# Stepwise mutation of a minibinder against a MarR family regulator

The target is a MarR family winged helix-turn-helix transcriptional regulator from Pseudomaricurvus. Its site is a largely helical surface with some neighboring loop residues, and a minibinder of 66 residues faces it with two helices.

Target sequence: MTFALNQSYTYWISRLANLLQESFNRELQTLDVTWPQWMVVNTVSRGVADTPAEVARQLGVDRSAVTRLLDRLEKKGLLQRQHSQQDRRSVTLSMTPGGALMVEHMDEAAERHQRDILATLPESEQQMLKLQLSRLLRELGVESRDTWKSWRSAR

Starting binder sequence: MTDEEVLREYRAELVRRFRGKLTPEELVRIAKAMSEAYDEAEGDAEKLRRALERLLRRVERLVRRR

Predicted structure:
Amino acid sequence: MTFALNQSYTYWISRLANLLQESFNRELQTLDVTWPQWMVVNTVSRGVADTPAEVARQLGVDRSAVTRLLDRLEKKGLLQRQHSQQDRRSVTLSMTPGGALMVEHMDEAAERHQRDILATLPESEQQMLKLQLSRLLRELGVESRDTWKSWRSAR
Amino acid sequence: MTDEEVLREYRAELVRRFRGKLTPEELVRIAKAMSEAYDEAEGDAEKLRRALERLLRRVERLVRRR
């Protein structure tokens, strides 16, 4: 009895994720952002999170990586960090006016990319795929109430 | 009319009129110009509207000339 690499769901999901991220990165390059930068921008622009700690929690990314992404995004003029007038240690995140313009273009790119990668699947199969992925994520302890519900309600 | 309402109006206009007609470099420059106009207006919505109108016309000329 043998267990070949192509029988491994871990291999399938990893390979698929890399290919999807690479293809979306190509779309995002026309807008001068990367996939991790897009995730941060999307999270802030949708009001899902407005502090670095919340961003890290929502995306499952460590705090130091979020800080580096925010440094890059602020340097690009897409986001800004503001200290509270009441508490200077409190930092909030907001979109710049130019960043808000870029978000609209990023939305178009994301919708187009998702439509293209799912085009061979009927809509019912697309929904089933999403449900099975969310079940696996929940079983593995990644799913939180705020993470998945926030994405659905942030329009 | 507030600054945010003015920004929303001109963002929508830029997207509607120039979708697919701007290079990545041009789009980044326009985005920066929009933020600069907002900062320079210092909360004066009429001043912001005038600056964004000038930006819109500049983008029009850029697209038309190629």

The site comprises the target's Thr30, Leu31, Pro97, Gly98, Ala100, Leu101, Met102, Glu104 and His105 in helices, with Gly77 and Thr96 in loops. All structures and effects on binding described here are computed estimates, untested by experiment. Each step mutates the working design, meaning the best design so far, and is compared with it.

## S35N

If S35N is engineered into the binder, the target is predicted to find it a much tighter partner. Ser35, in the binder's second helix, hydrogen bonds to the backbone of target Gly98. Asn35 keeps that bond and also reaches the backbone of target Gly77. Glycines leave the main chain accessible, and the longer amide, which can both donate and accept hydrogen bonds, plausibly helps by bridging these separate stretches. Elsewhere, binder Arg11 gains packing against target Glu104, while binder Met34 leaves target Pro97. S35N enters the working design.

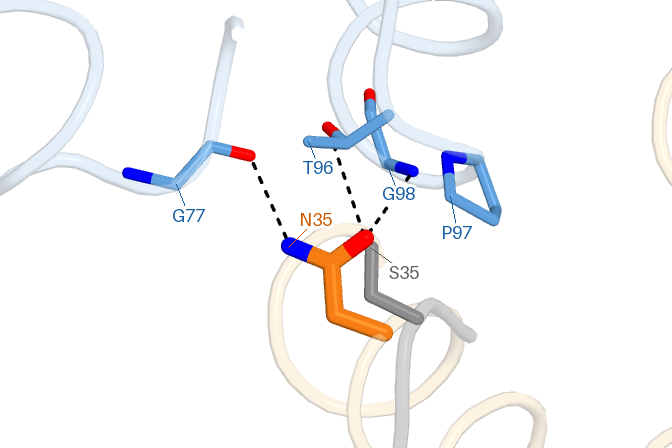
S35N near target Gly77, Thr96, Pro97 and Gly98, with the old side chain in gray, the new one in orange and target residues in blue. These views use one predicted model apiece and draw its polar contacts as dashes; only those that persist from model to model count as bonds in the text.

## V15R

Due to V15R, the predicted interaction is reinforced. Val15, in the binder's first helix, packs against target Glu104, whereas Arg15 forms a salt bridge with it. A long, positive side chain probably suits this acidic part of the target better than a short hydrocarbon. Binder Ile30 and Met34 also gain contact with target Leu101 and Pro97, respectively, while binder Arg19 stops packing against target Glu108. V15R is carried forward.

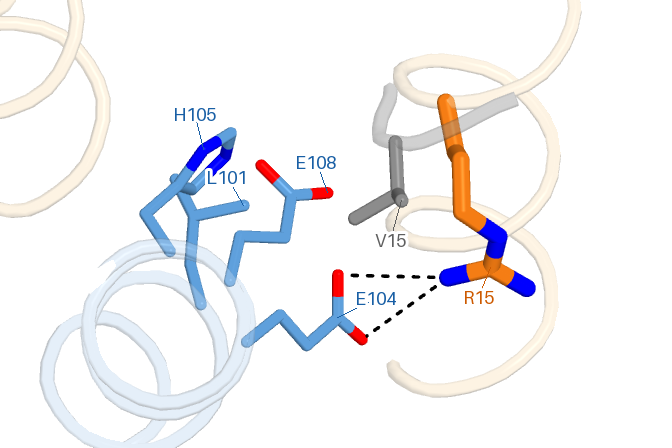
V15R beside target Leu101, Glu104, His105 and Glu108.

## P24G

After P24G, the binder is expected to show about the same affinity as the working design. Pro24, early in the second helix, rests against target Thr30, while Gly24 only grazes target Thr30 and Leu31. The proline ring and its packing therefore seem to contribute little. The working design keeps Pro24 at this step.

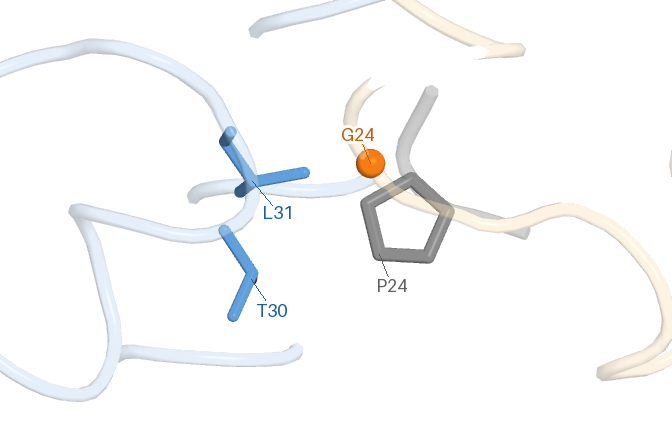
P24G beside target Thr30 and Leu31.

## R11T

The binder carrying R11T falls far short of the working design in predicted binding. Arg11, in the first helix, lies against target Ala100, Leu101 and Glu104 and forms a salt bridge with the last of these. Thr11 still touches Leu101 and Glu104 but loses Ala100 and the salt bridge, so it appears to lack both reach and charge. Binder Arg15 gains contact with target His105, and both Arg15 and Arg19 pair with target Glu108, without making up the loss. Arg11 stays.

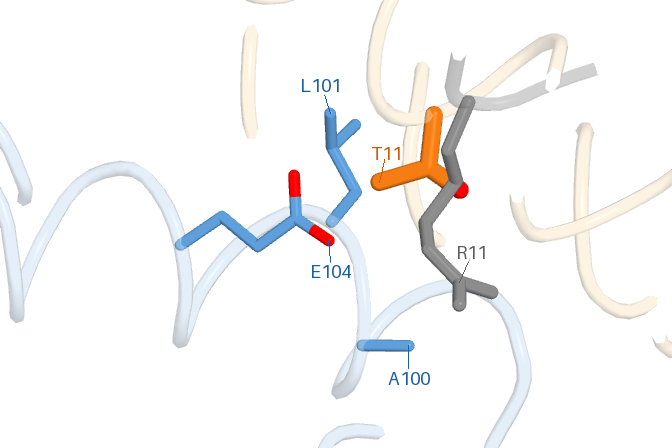
R11T beside target Ala100, Leu101 and Glu104.

## R11I

With R11I, predicted affinity for the target worsens. Ile11 preserves the packing on target Ala100 and Leu101 but gives up all contact with Glu104. Its greater hydrophobic bulk may explain why it costs less than threonine. Together, the variants suggest that arginine serves both as a nonpolar stem lying across the target helix and as a charged tip meeting the glutamate. R11I is set aside.

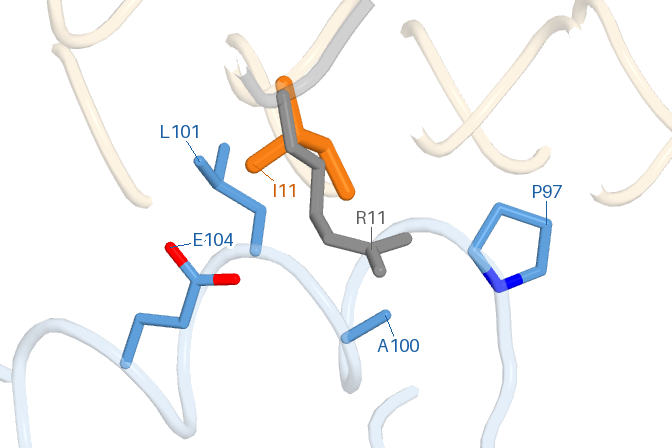
R11I beside target Pro97, Ala100, Leu101 and Glu104.

## P24G and L27I

For P24G and L27I together, modeled binding improves relative to the working design. Gly24 again trades proline's packing on target Thr30 for a glancing contact. Further along the second helix, Leu27 packs on target Met102 and His105, whereas the β-branched Ile27 keeps His105 and turns to target Leu31. Binder Val28 now meets target Leu31 and Met102, and the backbone of binder Glu25 hydrogen bonds to that of target Thr30, although binder Met34 leaves target Pro97.

This end of the helix seems to settle more closely onto a hydrophobic patch. Since P24G alone made little difference, L27I is implicated, but it is not tested alone and may depend on the glycine. Both mutations join the working design.

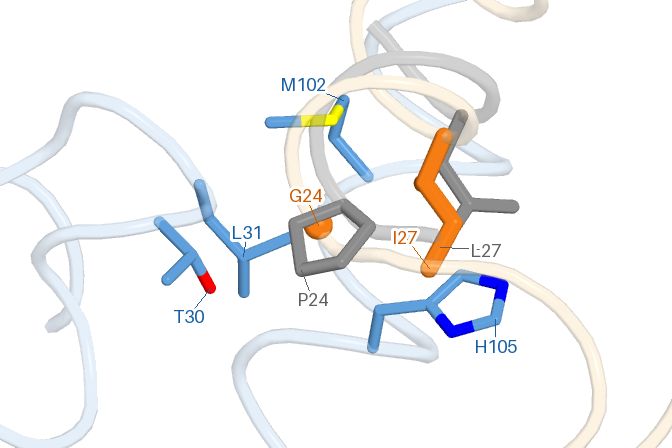
P24G and L27I beside target Thr30, Leu31, Met102 and His105.

## R15K

If R15K is introduced, the target is expected to find the binder an essentially unchanged partner. The salt bridge from Arg15 to target Glu104 disappears, and Lys15 merely brushes target Glu108. This qualifies the reading of V15R: the particular salt bridge seems dispensable, and a long, positive side chain near these glutamates may be enough. The working design retains Arg15.

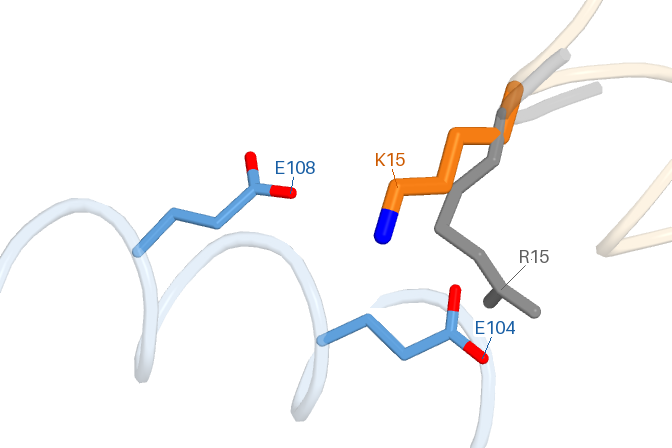
R15K near target Glu104 and Glu108.

## L7F

L7F leaves the predicted interaction largely undisturbed. Leu7, in the first helix, packs against target Pro97, and Phe7 does the same. Either an aliphatic or an aromatic group can apparently cover the nonpolar proline ring, and the extra bulk finds no new partner. Leu7 is kept.

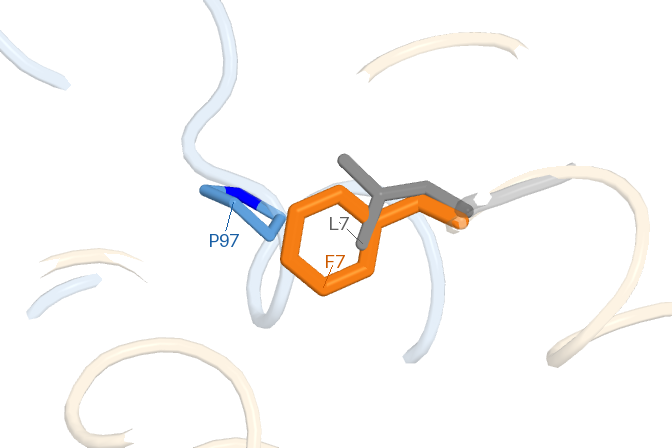
L7F against target Pro97.

## I27N

After I27N, the binder shows a large loss in computed affinity relative to the working design. Ile27 packs on target Leu31 and His105, but Asn27 abandons both and touches Met102. The backbone bond between binder Glu25 and target Thr30 is lost, as is the packing of binder Ile30 on target Leu101, though binder Met34 regains target Pro97. A polar amide is probably a poor match for this mostly hydrophobic patch, and it appears to unsettle neighboring contacts. Ile27 stays.

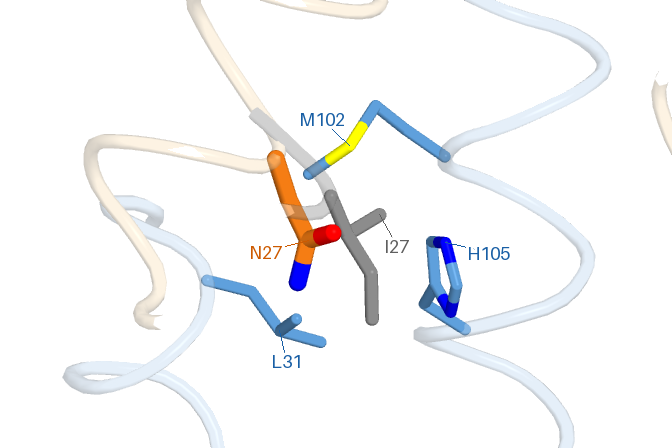
I27N near target Leu31, Met102 and His105.

## A31S

The binder carrying A31S roughly matches the working design in predicted binding. Binder Ala31, in the second helix, fits against target Gly98 and Met102. Ser31 keeps this packing and adds a hydrogen bond to the Gly98 backbone. The bond may only repay the cost of removing water from the hydroxyl, a common reason why an added polar contact brings no net gain. The alanine is retained.

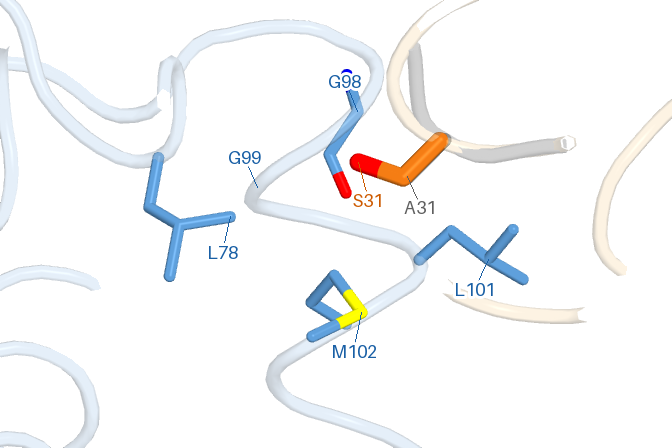
A31S near target Leu78, Gly98, Gly99, Leu101 and Met102.

## I27W

With I27W, modeled affinity declines. Trp27 keeps contact with target His105 and reaches Leu101 and Met102, but loses isoleucine's contact with target Leu31. Binder Leu14 and Ile30 both come away from target Leu101, suggesting that the large indole displaces existing packing. Hydrophobic character thus seems insufficient here without the appropriate size and shape. I27W is not adopted.

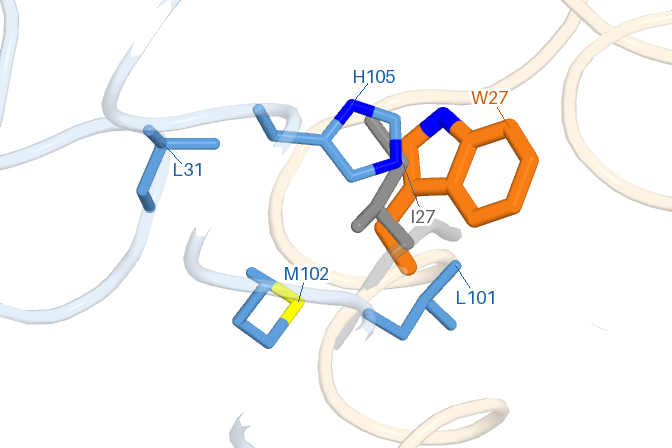
I27W beside target Leu31, Leu101, Met102 and His105.

## N35D

For N35D, predicted binding deteriorates relative to the working design. Asp35 keeps the hydrogen bond to the backbone of target Gly98 but loses the one to Gly77, while binder Glu25 gains packing on target Thr30. Aspartate resembles asparagine in shape, yet its charged carboxylate cannot donate a hydrogen bond and is costlier to bury. Serine also misses Gly77, which supports the inference that bridging the glycines matters. Asn35 remains.

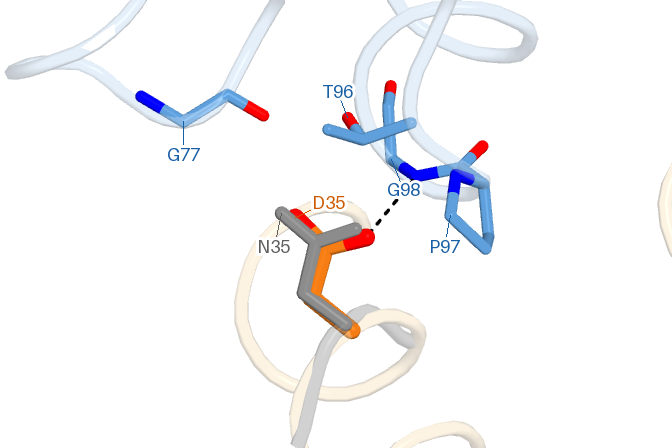
N35D near target Gly77, Thr96, Pro97 and Gly98.

## G24F and I27H

If G24F and I27H are engineered in together, the target is predicted to find the binder a far looser partner. Beforehand, Gly24 lightly touches target Thr30 and Leu31, and Ile27 packs on target Leu31 and His105. The mutant cannot be placed reliably on the target, so its contacts offer no explanation. Crowding by phenylalanine and the polarity of histidine are both conceivable causes, but this step cannot separate them. Neither mutation is kept.

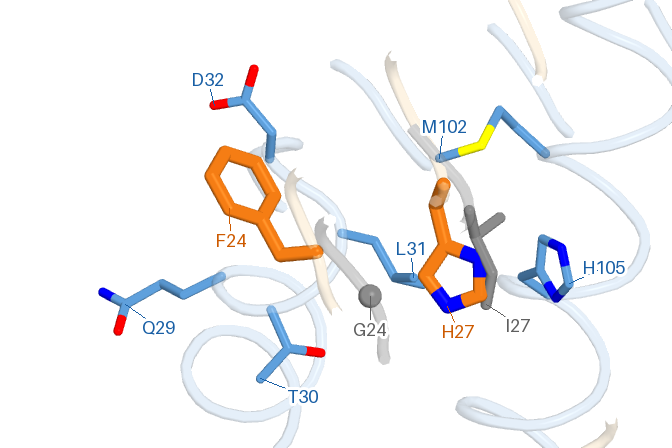
G24F and I27H with target Gln29, Thr30, Leu31, Asp32, Met102 and His105.

## L7S and R11Y

Due to L7S and R11Y, the modeled interaction is severely undermined. Ser7 loses leucine's packing on target Pro97 and finds no lasting contact. Tyr11 still packs on target Ala100 and Leu101 and hydrogen bonds to the Pro97 backbone, but no longer engages Glu104. Binder Met34 shifts from target Leu101 to Pro97. Losing either the hydrophobic cover or the salt bridge could be harmful, and their shares cannot be assigned. Both mutations are discarded.

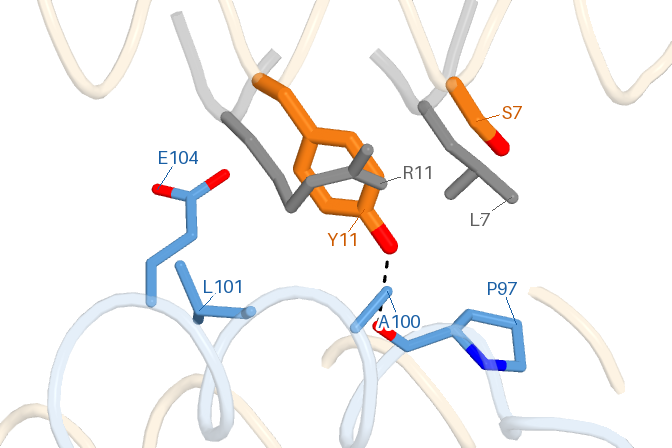
L7S and R11Y beside target Pro97, Ala100, Leu101 and Glu104.

## L7A

After L7A, the binder is expected to show a large loss in affinity. Unlike Leu7, Ala7 makes no sustained contact with target Pro97, and no other contact changes. Alanine favors helices, so the likelier cause is its short reach. Given the tolerance for phenylalanine, this position seems to need a sizable hydrophobic group, and L7S could account for much of the preceding loss. Leu7 stays.

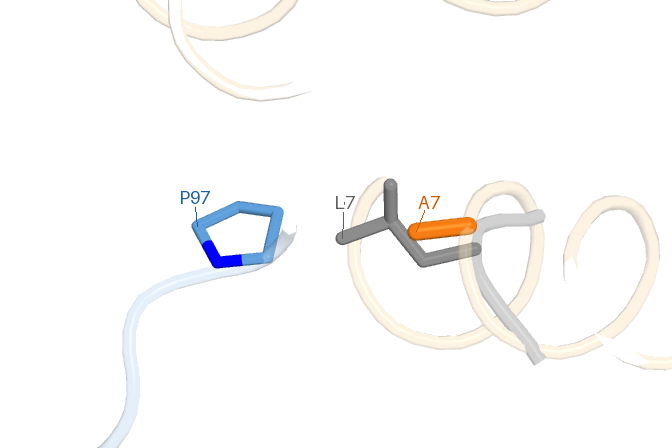
L7A near target Pro97.

## E25Q

The binder carrying E25Q is about level with the working design in predicted binding. Glu25, in the second helix, hydrogen bonds to target Thr30 through the backbones of both residues, and Gln25 does likewise. Because the side chain takes no part in this bond, its charge appears to matter little. Glu25 is retained.

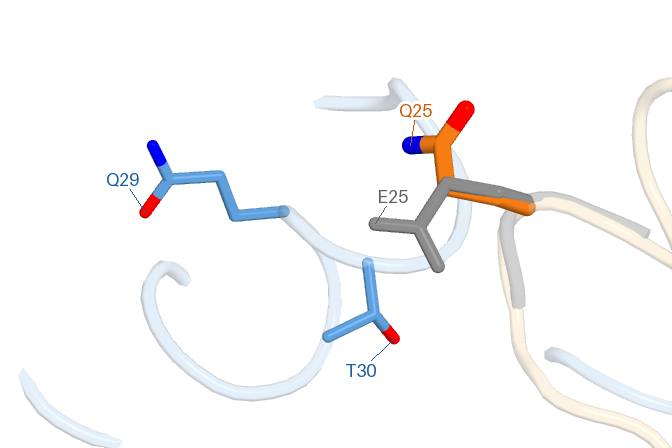
E25Q beside target Gln29 and Thr30.

## The resulting design

The best design overall carries V15R, P24G, L27I and S35N. It is predicted to bind far better than the starting design, and its interface is modeled with confidence.

Final binder sequence: MTDEEVLREYRAELRRRFRGKLTGEEIVRIAKAMNEAYDEAEGDAEKLRRALERLLRRVERLVRRR

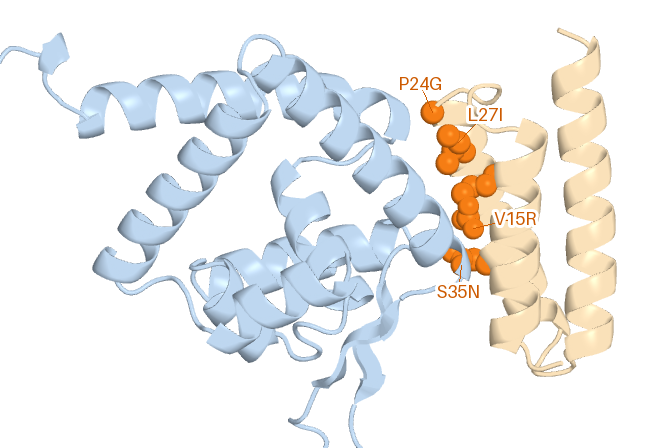
The final complex, with the target in pale blue, the binder in pale orange and side chains that differ from the start as orange spheres.

## What the target wants from a binder

On the binder's first helix, the predictions favor a large hydrophobic residue at position 7, leucine or phenylalanine, to cover target Pro97. They favor arginine at position 11, lying across target Ala100 and Leu101 and pairing with Glu104. Position 15 accepts either arginine or lysine near the target's glutamates.

On the second helix, they favor asparagine at position 35, bridging the backbones of target Gly77 and Gly98, and isoleucine at position 27, against target Leu31 and His105, as modeled alongside binder Gly24. Alanine or serine fits at position 31, and glutamate or glutamine at position 25, where the backbone makes the contact. Binder Leu14, Ile30 and Met34 on target Leu101, binder Val28 on target Leu31 and Met102, and binder Tyr38 on target Pro97 complete the modeled packing, although none of them is varied here.

The predictions argue against a small side chain at binder position 7, a shorter uncharged one at position 11, a polar or very bulky one at position 27, and serine or aspartate in place of the amide at position 35.